Substitutions in a nanobody against a C2 domain-containing protein

The target is a C2 domain-containing protein from Thermoproteota, or possibly one domain of it: MSPAMSEDVLLLSIEQPVGYQVKELKGLIYASRPISLTVAGLEAELDVILEKLRHDAKKMGANAVLGLRIETRRVVGVGGEWVLLLAYGTAAVIEKEKQA

The starting nanobody, numbered sequentially along its chain, is: QVQLVESGGGLVQAGGSLRLSCAASGFTSYIIFMNWFRRAPGKEREFVAAIRWRGGRTFYTDSVQGRFTISRDHAKNTVSLQMNSLRPEDTAVYYCAALGLGTYDFADYWGQGTRVTVSA

Folding the sequences together gives this model.
């Protein structure tokens, strides 16, 4: 059994994970979410969007997201001010390098 | 279909306590957070507390920090909000909400709300 596969999707801001080789590139992965209702919930909202990325990466057969970036866009509209949270990167399969 | 049913609301005097409960059923989606929101008369809905479904990390709005405690019961698939040292400004309809992943995107689920009235 591989009980930790979904929770083992590695989210990395680096593109070349030292000590790992990229076995397969799965392509662009991203998620976005408006933060319109809570000021105190930013850390929770980051958890939410990152968990979406892990979930989606696993569905693509990936075990990592490389070059992860998180960006915000301030939006002013009829209902007031809100923030669009965007996270993206490259879904990939990585594996530990053999000893050199 | 996910259904959220709140209970435990009522009338209480200032300084008192109430415990709200939210029973979750019909989960066919991946749940990330369980939350409590509230809406006071004439005001916008506001965040109160959240608990991460896995791991149990909690978050609170500043005005309830130290007075309210969110918790999860693994066996009953429920989330609770223990509200202590209640104040008249805590008067609101309290909503249980679940944030998860649906087939295509994020999915939000809401209960019908339970009324809390705190008298001076």
């Amino acid at each position: 059994m591989s009980p930790a596969m979904s929770e083992d999707v590695l989210l990395l801001s680096i593109e070349q994970p030292v000590g790992y080789q990229v076995k397969e590139l799965k392509g662009l992965i991203y998620a976005s979410r408006p933060i319109s209702l809570t000021v105190a919930g930013l850390e929770a909202e980051l958890d939410v969007i990152l968990e979406k990325l892990r979930h989606d990466a696993k569905k693509m057969g990936a075990n990592a997201v490389l070059g992860l970036r998180i960006e915000t866009r301030r939006v002013v509209g009829v209902g007031g001010e809100w923030v669009l949270l965007l996270a993206y990167g490259t879904a990939a399969v990585i594996e530990k390098e053999k000893q050199a | 279909q996910v259904q959220l049913v709140e209970s435990g609301g009522g009338l209480v005097q200032a300084g008192g306590s109430l415990r709200l409960s939210c029973a979750a059923s019909g989960f066919t989606s991946y749940i990330i957070f369980m939350n409590w929101f509230r809406r006071a008369p004439g005001k916008e809905r506001e965040f109160v507390a959240a608990i991460r479904w896995r791991g149990g990390r909690t978050f609170y709005t500043d005005s309830v920090q130290g007075r309210f405690t969110i918790s999860r019961d693994h066996a009953k698939n429920t989330v609770s909000l223990q509200m202590n040292s209640l104040r008249p400004e805590d008067t609101a309809v309290y909503y249980c909400a679940a944030l998860g992943l649906g087939t295509y995107d994020f999915a939000d689920y809401w209960g019908q709300g339970t009324r809390v009235t705190v008298s001076a």

All structures and outcomes here are computed rather than measured, and real binding may differ.

Would F33D with L99V be a step backward for this binder?

Result: Yes, predicted binding worsens. In the starting design, our first reference, F33 in CDR1 rests against target A44, D47 and V48, while L99 in CDR3 meets target R33 and V48. The candidate cannot be placed reliably. Aspartate may be repelled by target D47, but the two substitutions are not tested separately.

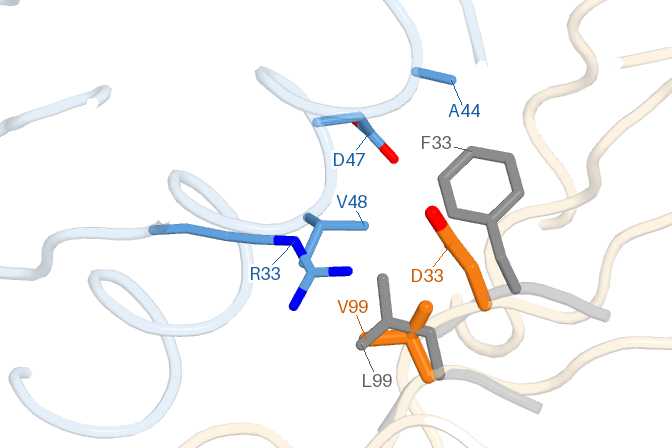
F33D and L99V near target R33, A44, D47 and V48, with old side chains gray, new ones orange and target residues blue. Throughout, dashed lines are the polar contacts of just the one model drawn; some don't hold up in repeat predictions, and the text doesn't count them.

Could F59K with L99Y give the binder a tighter hold on the target?

Result: No, a far looser hold is predicted. Binder F59 in CDR2 lies against target E43 and A44. Lysine might pair with that glutamate but gives up the flat ring, and tyrosine at 99 may crowd target R33 and V48. With no dependable pose, both ideas remain inferences.

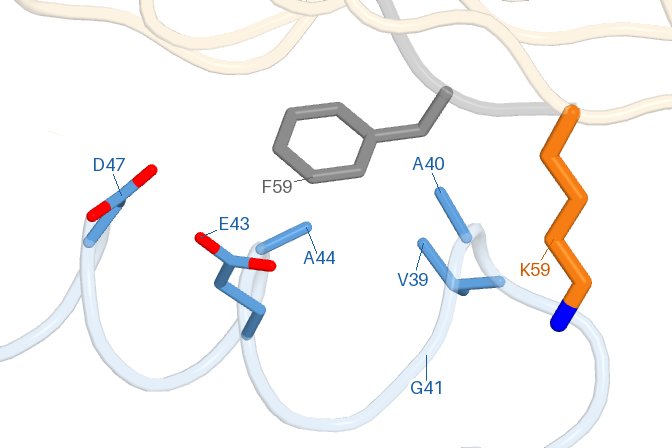
F59K beside target A40, E43, A44 and D47.

What does F33P with T103S do to binding?

Result: It greatly weakens predicted binding. Proline removes the ring that covers target A44, D47 and V48, and it also restricts the backbone. Binder T103 in CDR3 only grazes target K59, so proline is the likelier cause, although the candidate's placement is too uncertain to show this.

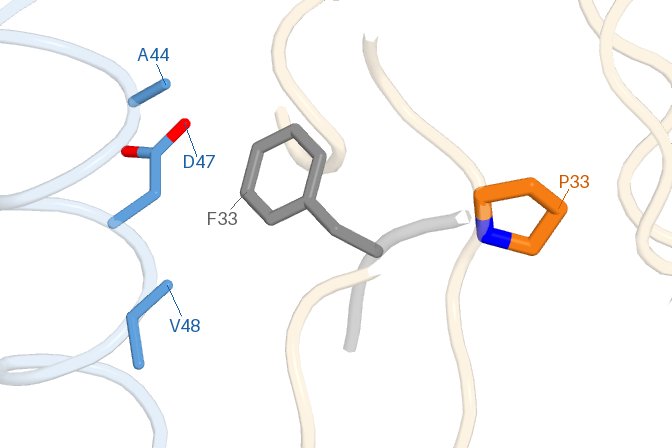
F33P beside target A44, D47 and V48.

Is F33M with F106L favourable or unfavourable for binding?

Result: Unfavourable, by prediction. Binder F106 in CDR3 spans target R33 on a strand and V48 and K52 on the helix, and binder F33 also meets that valine. Both replacements stay hydrophobic but lose an aromatic ring. No trustworthy pose emerges, so the contacts do not explain the decline.

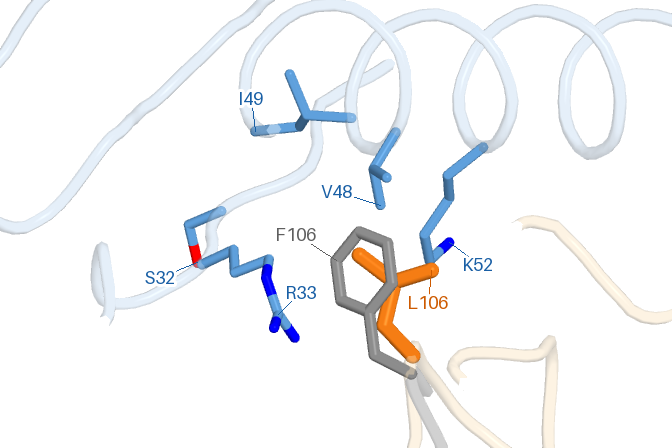
F106L among target S32, R33, V48, I49 and K52.

What verdict would you give R57S with F106L for binding the target?

Result: Unfavourable; predicted binding goes down sharply. Binder R57 in CDR2 forms a salt bridge with target E43, which neutral serine cannot reproduce, and leucine at 106 offers target R33, V48 and K52 less surface. The changes may compound each other, but the model leaves the new contacts unresolved.

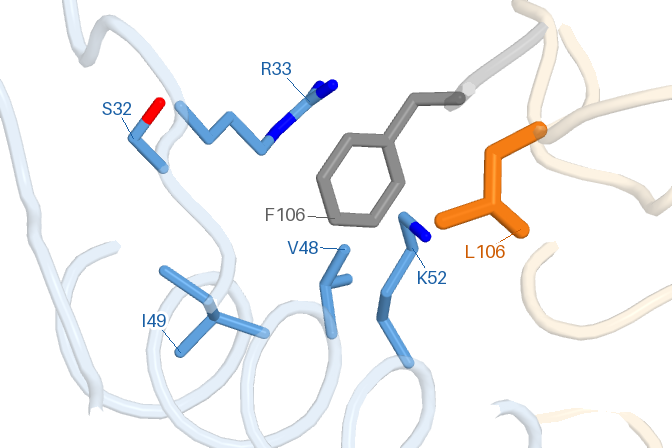
F106L laid onto the reference pose, near target R33, V48 and K52.

Could R54K with R57Y weaken the interaction with the target?

Result: Yes, it is expected to weaken it. These CDR2 arginines form salt bridges, binder R54 with target E51 and binder R57 with target E43. Lysine keeps the charge with a shorter reach, while tyrosine drops it. The pair may suit this acidic surface less well, though no bound arrangement is clear.

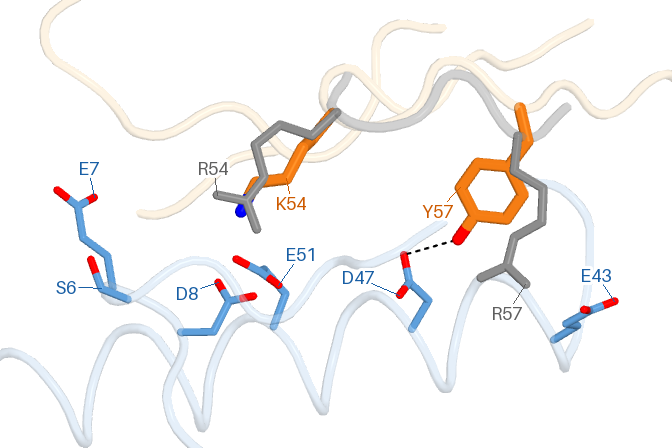
R54K and R57Y near target E7, E43, D47 and E51.

Would Y30G with D108I be a step backward for this binder?

Result: Yes, modelled binding worsens greatly. Binder Y30 in CDR1 hydrogen-bonds to target E51 and lies against it and H55, whereas D108 in CDR3 has no consistent partner in this reference. The candidate has no reliable placement. Glycine removes the tyrosine side chain and may loosen the loop, but isoleucine could also contribute.

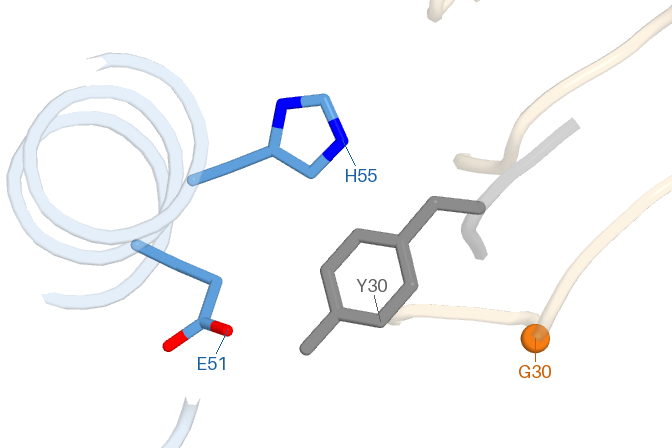
Y30G laid onto the reference pose, beside target E51 and H55.

Could F33M with R57N give the binder a tighter hold on the target?

Result: Yes, a tighter hold is predicted, and this candidate becomes the reference. Binder M33 keeps the contacts with target A44, D47 and V48, while N57 gives up the bridge to target E43. The pose shifts: binder F47 gains target G41, binder Y30 leaves target H55, and binder L99 leaves target R33. Flexible methionine may adapt well to the helix, but neither substitution can take the credit alone. The bridge is evidently dispensable in this pairing.

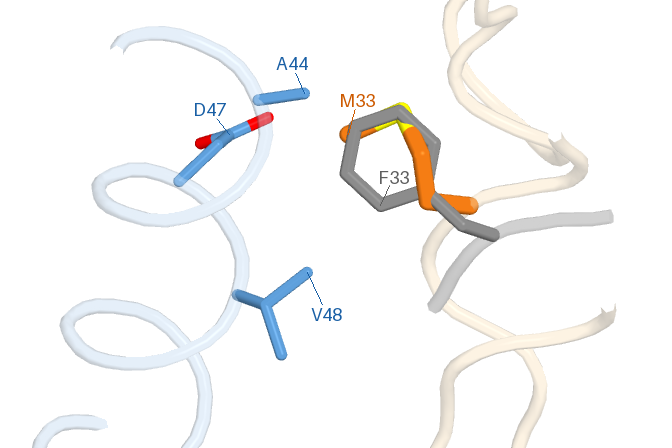
F33M beside target A44, D47 and V48.

What does I32L do to binding?

Result: It weakens predicted binding severely. Binder I32 in CDR1 sits against target V48 and E51, and with leucine the model finds no convincing pose. The two side chains have the same size and similar hydrophobicity, so shape is the probable issue: isoleucine branches next to the backbone, leucine one carbon farther out.

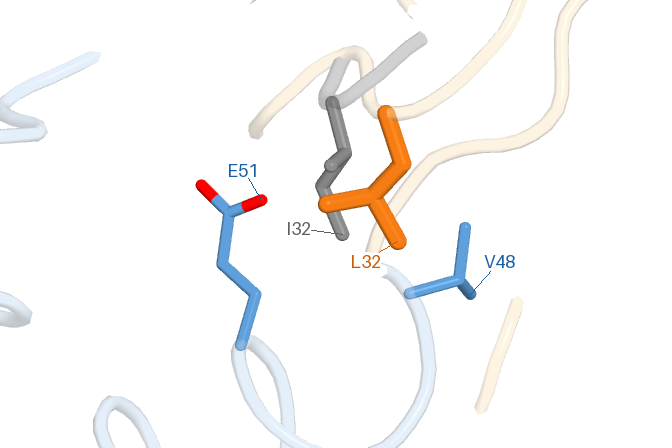
I32L beside target V48 and E51.

Is D108Y favourable or unfavourable for binding?

Result: Strongly unfavourable in the prediction. In the current reference, binder D108 forms a salt bridge with target R33, a contact it lacks in the starting design. Tyrosine removes the charge and adds bulk, and either could explain why the candidate cannot be positioned with confidence.

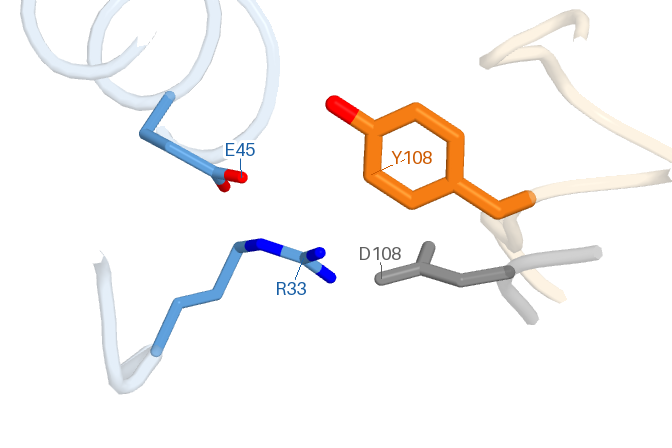
D108Y near target R33 and E45.

What verdict would you give D105V with F106W?

Result: Unfavourable; computed binding falls steeply. Binder D105 in CDR3 just brushes target K52, while binder F106 now contacts target R33, V48, I49 and K52. Valine removes a negative charge near that lysine, and tryptophan enlarges the ring. The resulting pose is uncertain, and this pair cannot tell us which change does the harm.

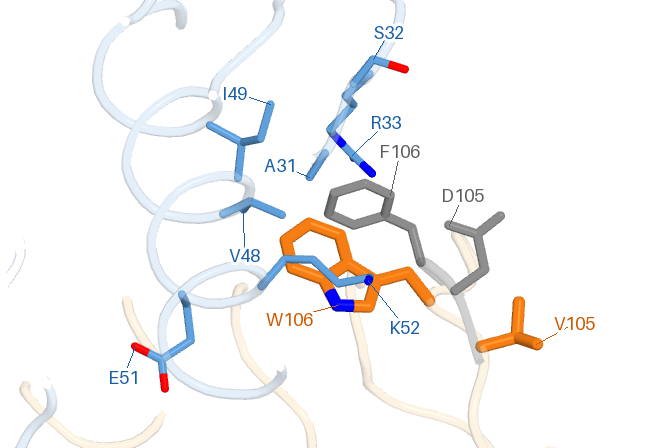
D105V and F106W laid onto the reference pose, near target R33, V48, I49 and K52.

Could L99D with L101S weaken the interaction with the target?

Result: Yes, it is expected to weaken it greatly. In CDR3, L99 touches target V48, and L101 lies along target K52 and H55. Both become small and polar, and no credible pose remains. Lost hydrophobic cover on the helix, perhaps with the cost of burying aspartate, is a plausible reason.

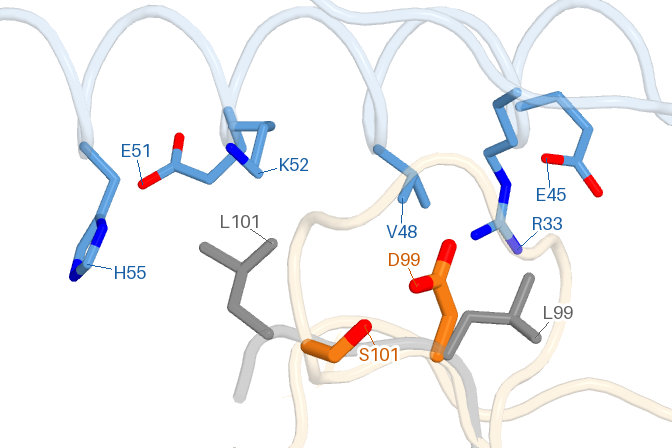
L99D and L101S laid onto the reference pose, near target V48, K52 and H55.

Would F59R with F106D be a step backward for this binder?

Result: Yes, a long step backward in predicted binding. Binder F59 covers target E43 and A44, and binder F106 covers target R33, V48, I49 and K52. Each new charge looks complementary to a nearby target residue, yet the model cannot settle on a pose. These sites seem to value nonpolar contact above charge matching.

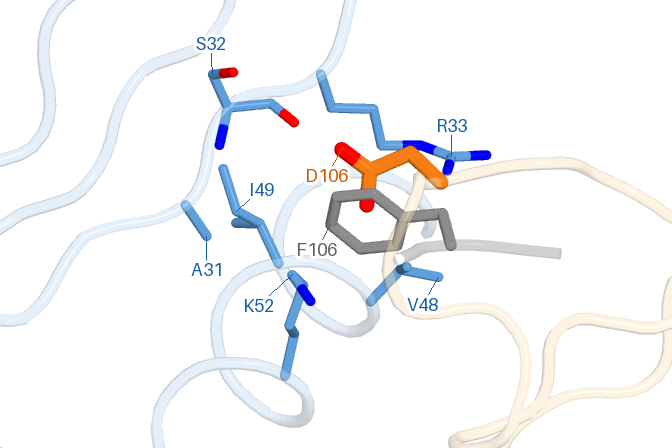
F106D among target R33, V48, I49 and K52.

Could L99V with F106L give the binder a tighter hold on the target?

Result: Yes, the modelled hold is tighter, and both substitutions join the reference. Binder V99 keeps target V48 and adds R33, while binder L106 keeps target R33, V48 and K52 but loses I49. The binder repositions, bringing its F47 onto target A44 and its F59 onto target D47. Smaller side chains may permit this seating. Each also appears in a poorer candidate earlier, so the accompanying residues matter.

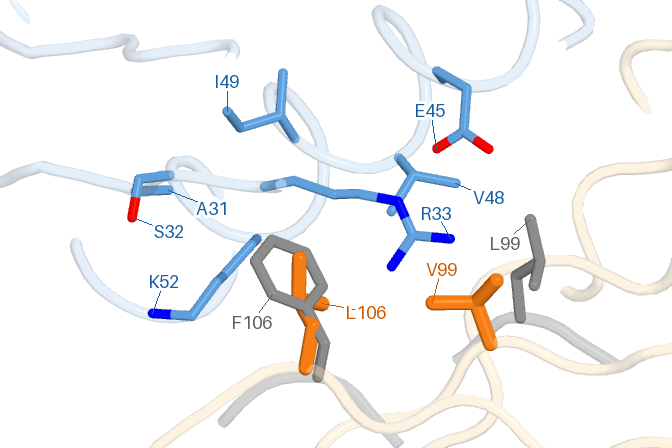
L99V and F106L near target R33, V48, I49 and K52.

What does R52K with L106T do to binding?

Result: It greatly weakens computed binding. Binder R52 in CDR2 forms salt bridges with target D47 and E51, but lysine keeps only the latter, probably because it lacks arginine's broad charged head. Binder T106 hydrogen-bonds to target R33 and still meets K52, but loses the packing against target R33 and V48. Binder M33 also loses target D47, and binder F47 loses target A44. The new hydrogen bond apparently cannot offset these losses.

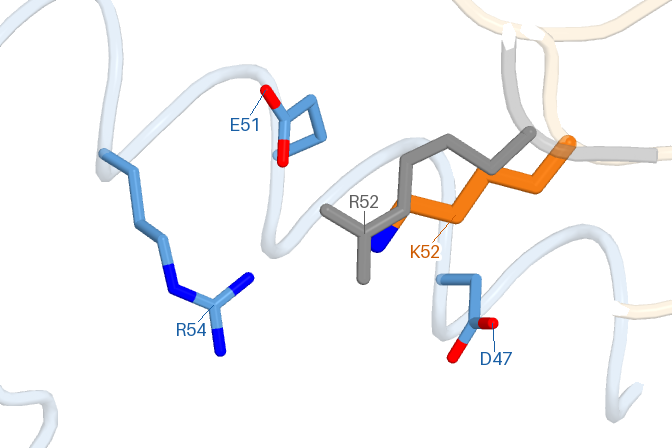
R52K near target D47, E51 and R54.

Could L106W weaken the interaction with the target?

Result: Unlikely; it is predicted to strengthen it, and the candidate becomes the reference. Binder W106 retains target R33, V48 and K52, reaches target I49, and hydrogen-bonds to the backbone of target S32. Elsewhere, binder F37 gains target V39 and binder V99 loses target V48. This lone substitution earns the credit, probably because its indole offers both a broad surface and a hydrogen-bond donor. That casts suspicion on D105V in the earlier tryptophan candidate, although binder position 99 also differs there.

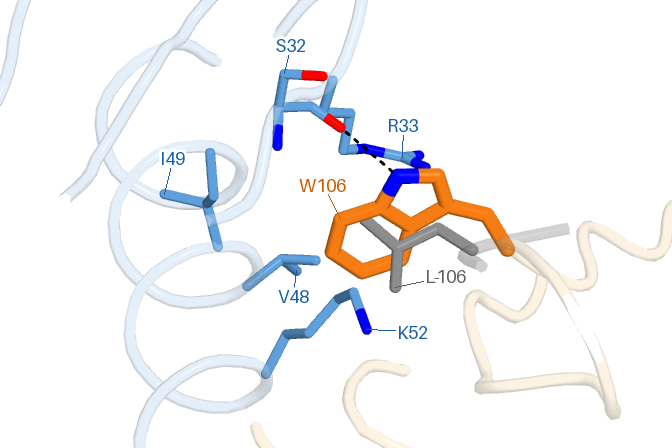
L106W among target S32, R33, V48, I49 and K52.

Is A50I with N57P favourable or unfavourable for binding?

Result: Very unfavourable, as modelled. In CDR2, A50 makes only glancing contact with target A44, as N57 does with target D47. Such light contacts do not explain the drop, and the candidate's pose is unresolved. Isoleucine may need more room than is available, or proline may distort the loop.

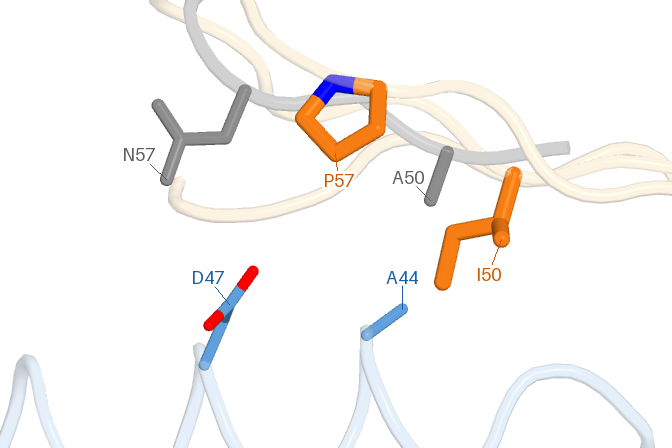
A50I and N57P near target A44 and D47.

What verdict would you give M33Y with F59R?

Result: Unfavourable; predicted binding goes far down. Binder Y33 hydrogen-bonds to target D47 and keeps contact with it and V48, but loses target A44. Binder R59 leaves target E43, A44 and D47 to lie against target A40 and hydrogen-bond to its backbone. The pose moves, and binder F37, R52 and V99 gain packing against target T38, D47 and V48 respectively. However, binder F37 leaves target V39, and the hydrogen bonds from binder E44 to target T38 and from binder F47 to target V39 disappear. The new contacts seem a poor exchange for that grip on helix and loop.

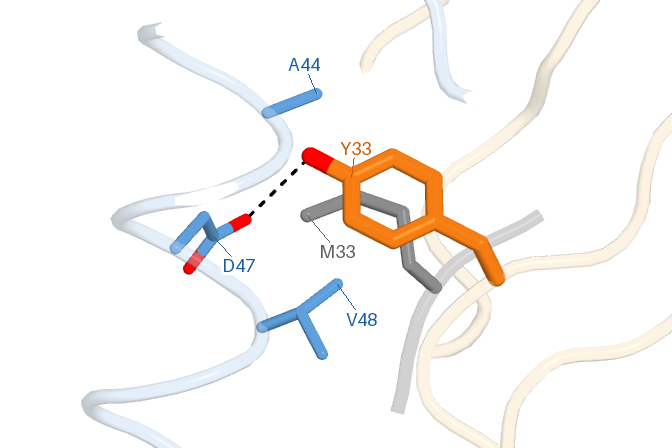
M33Y beside target A44, D47 and V48.

The best design overall carries F33M, R57N, L99V and F106W relative to the start. Its predicted binding is far better, with moderate confidence in the modelled interface. Its sequence is: QVQLVESGGGLVQAGGSLRLSCAASGFTSYIIMMNWFRRAPGKEREFVAAIRWRGGNTFYTDSVQGRFTISRDHAKNTVSLQMNSLRPEDTAVYYCAAVGLGTYDWADYWGQGTRVTVSA

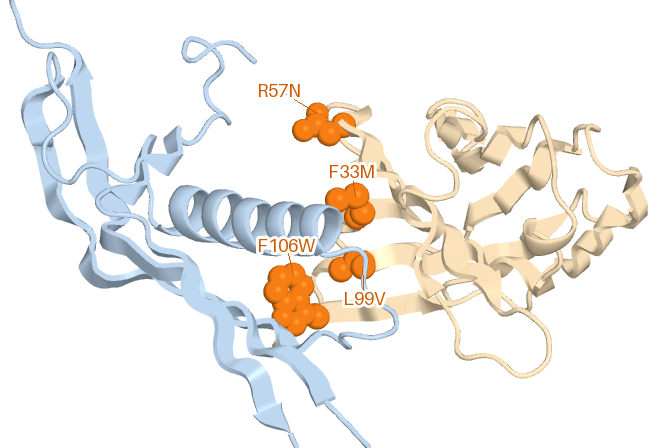
The whole final complex, with the target pale blue, the binder pale orange and side chains that differ from the start as orange spheres.

What, then, does this target want from a binder? The predictions favour hydrophobic cover along its helix: isoleucine at binder position 32 against target V48 and E51, methionine at 33 and phenylalanine at 59 around target A44 and D47, and leucine at 101 along target K52 and H55. Between helix and strand they favour tryptophan at 106, which also bonds to the backbone of target S32, accompanied by valine at 99.

Around this core, the favoured design pairs binder R52 with target D47 and E51, despite the like charge of target R54 nearby. Binder Y30 hydrogen-bonds to target E51, binder R54 pairs with target E7, and binder D108 pairs with target R33. Framework residues F37, E44 and F47 hold the target loop from T38 to G41.

The predictions argue most directly against I32L and D108Y. From paired substitutions, they also discourage putting charged or small polar side chains at the hydrophobic positions, glycine at binder position 30, and proline at 33 or 57. They favour judging substitutions in combination, since the same one can appear in both a better and a worse design.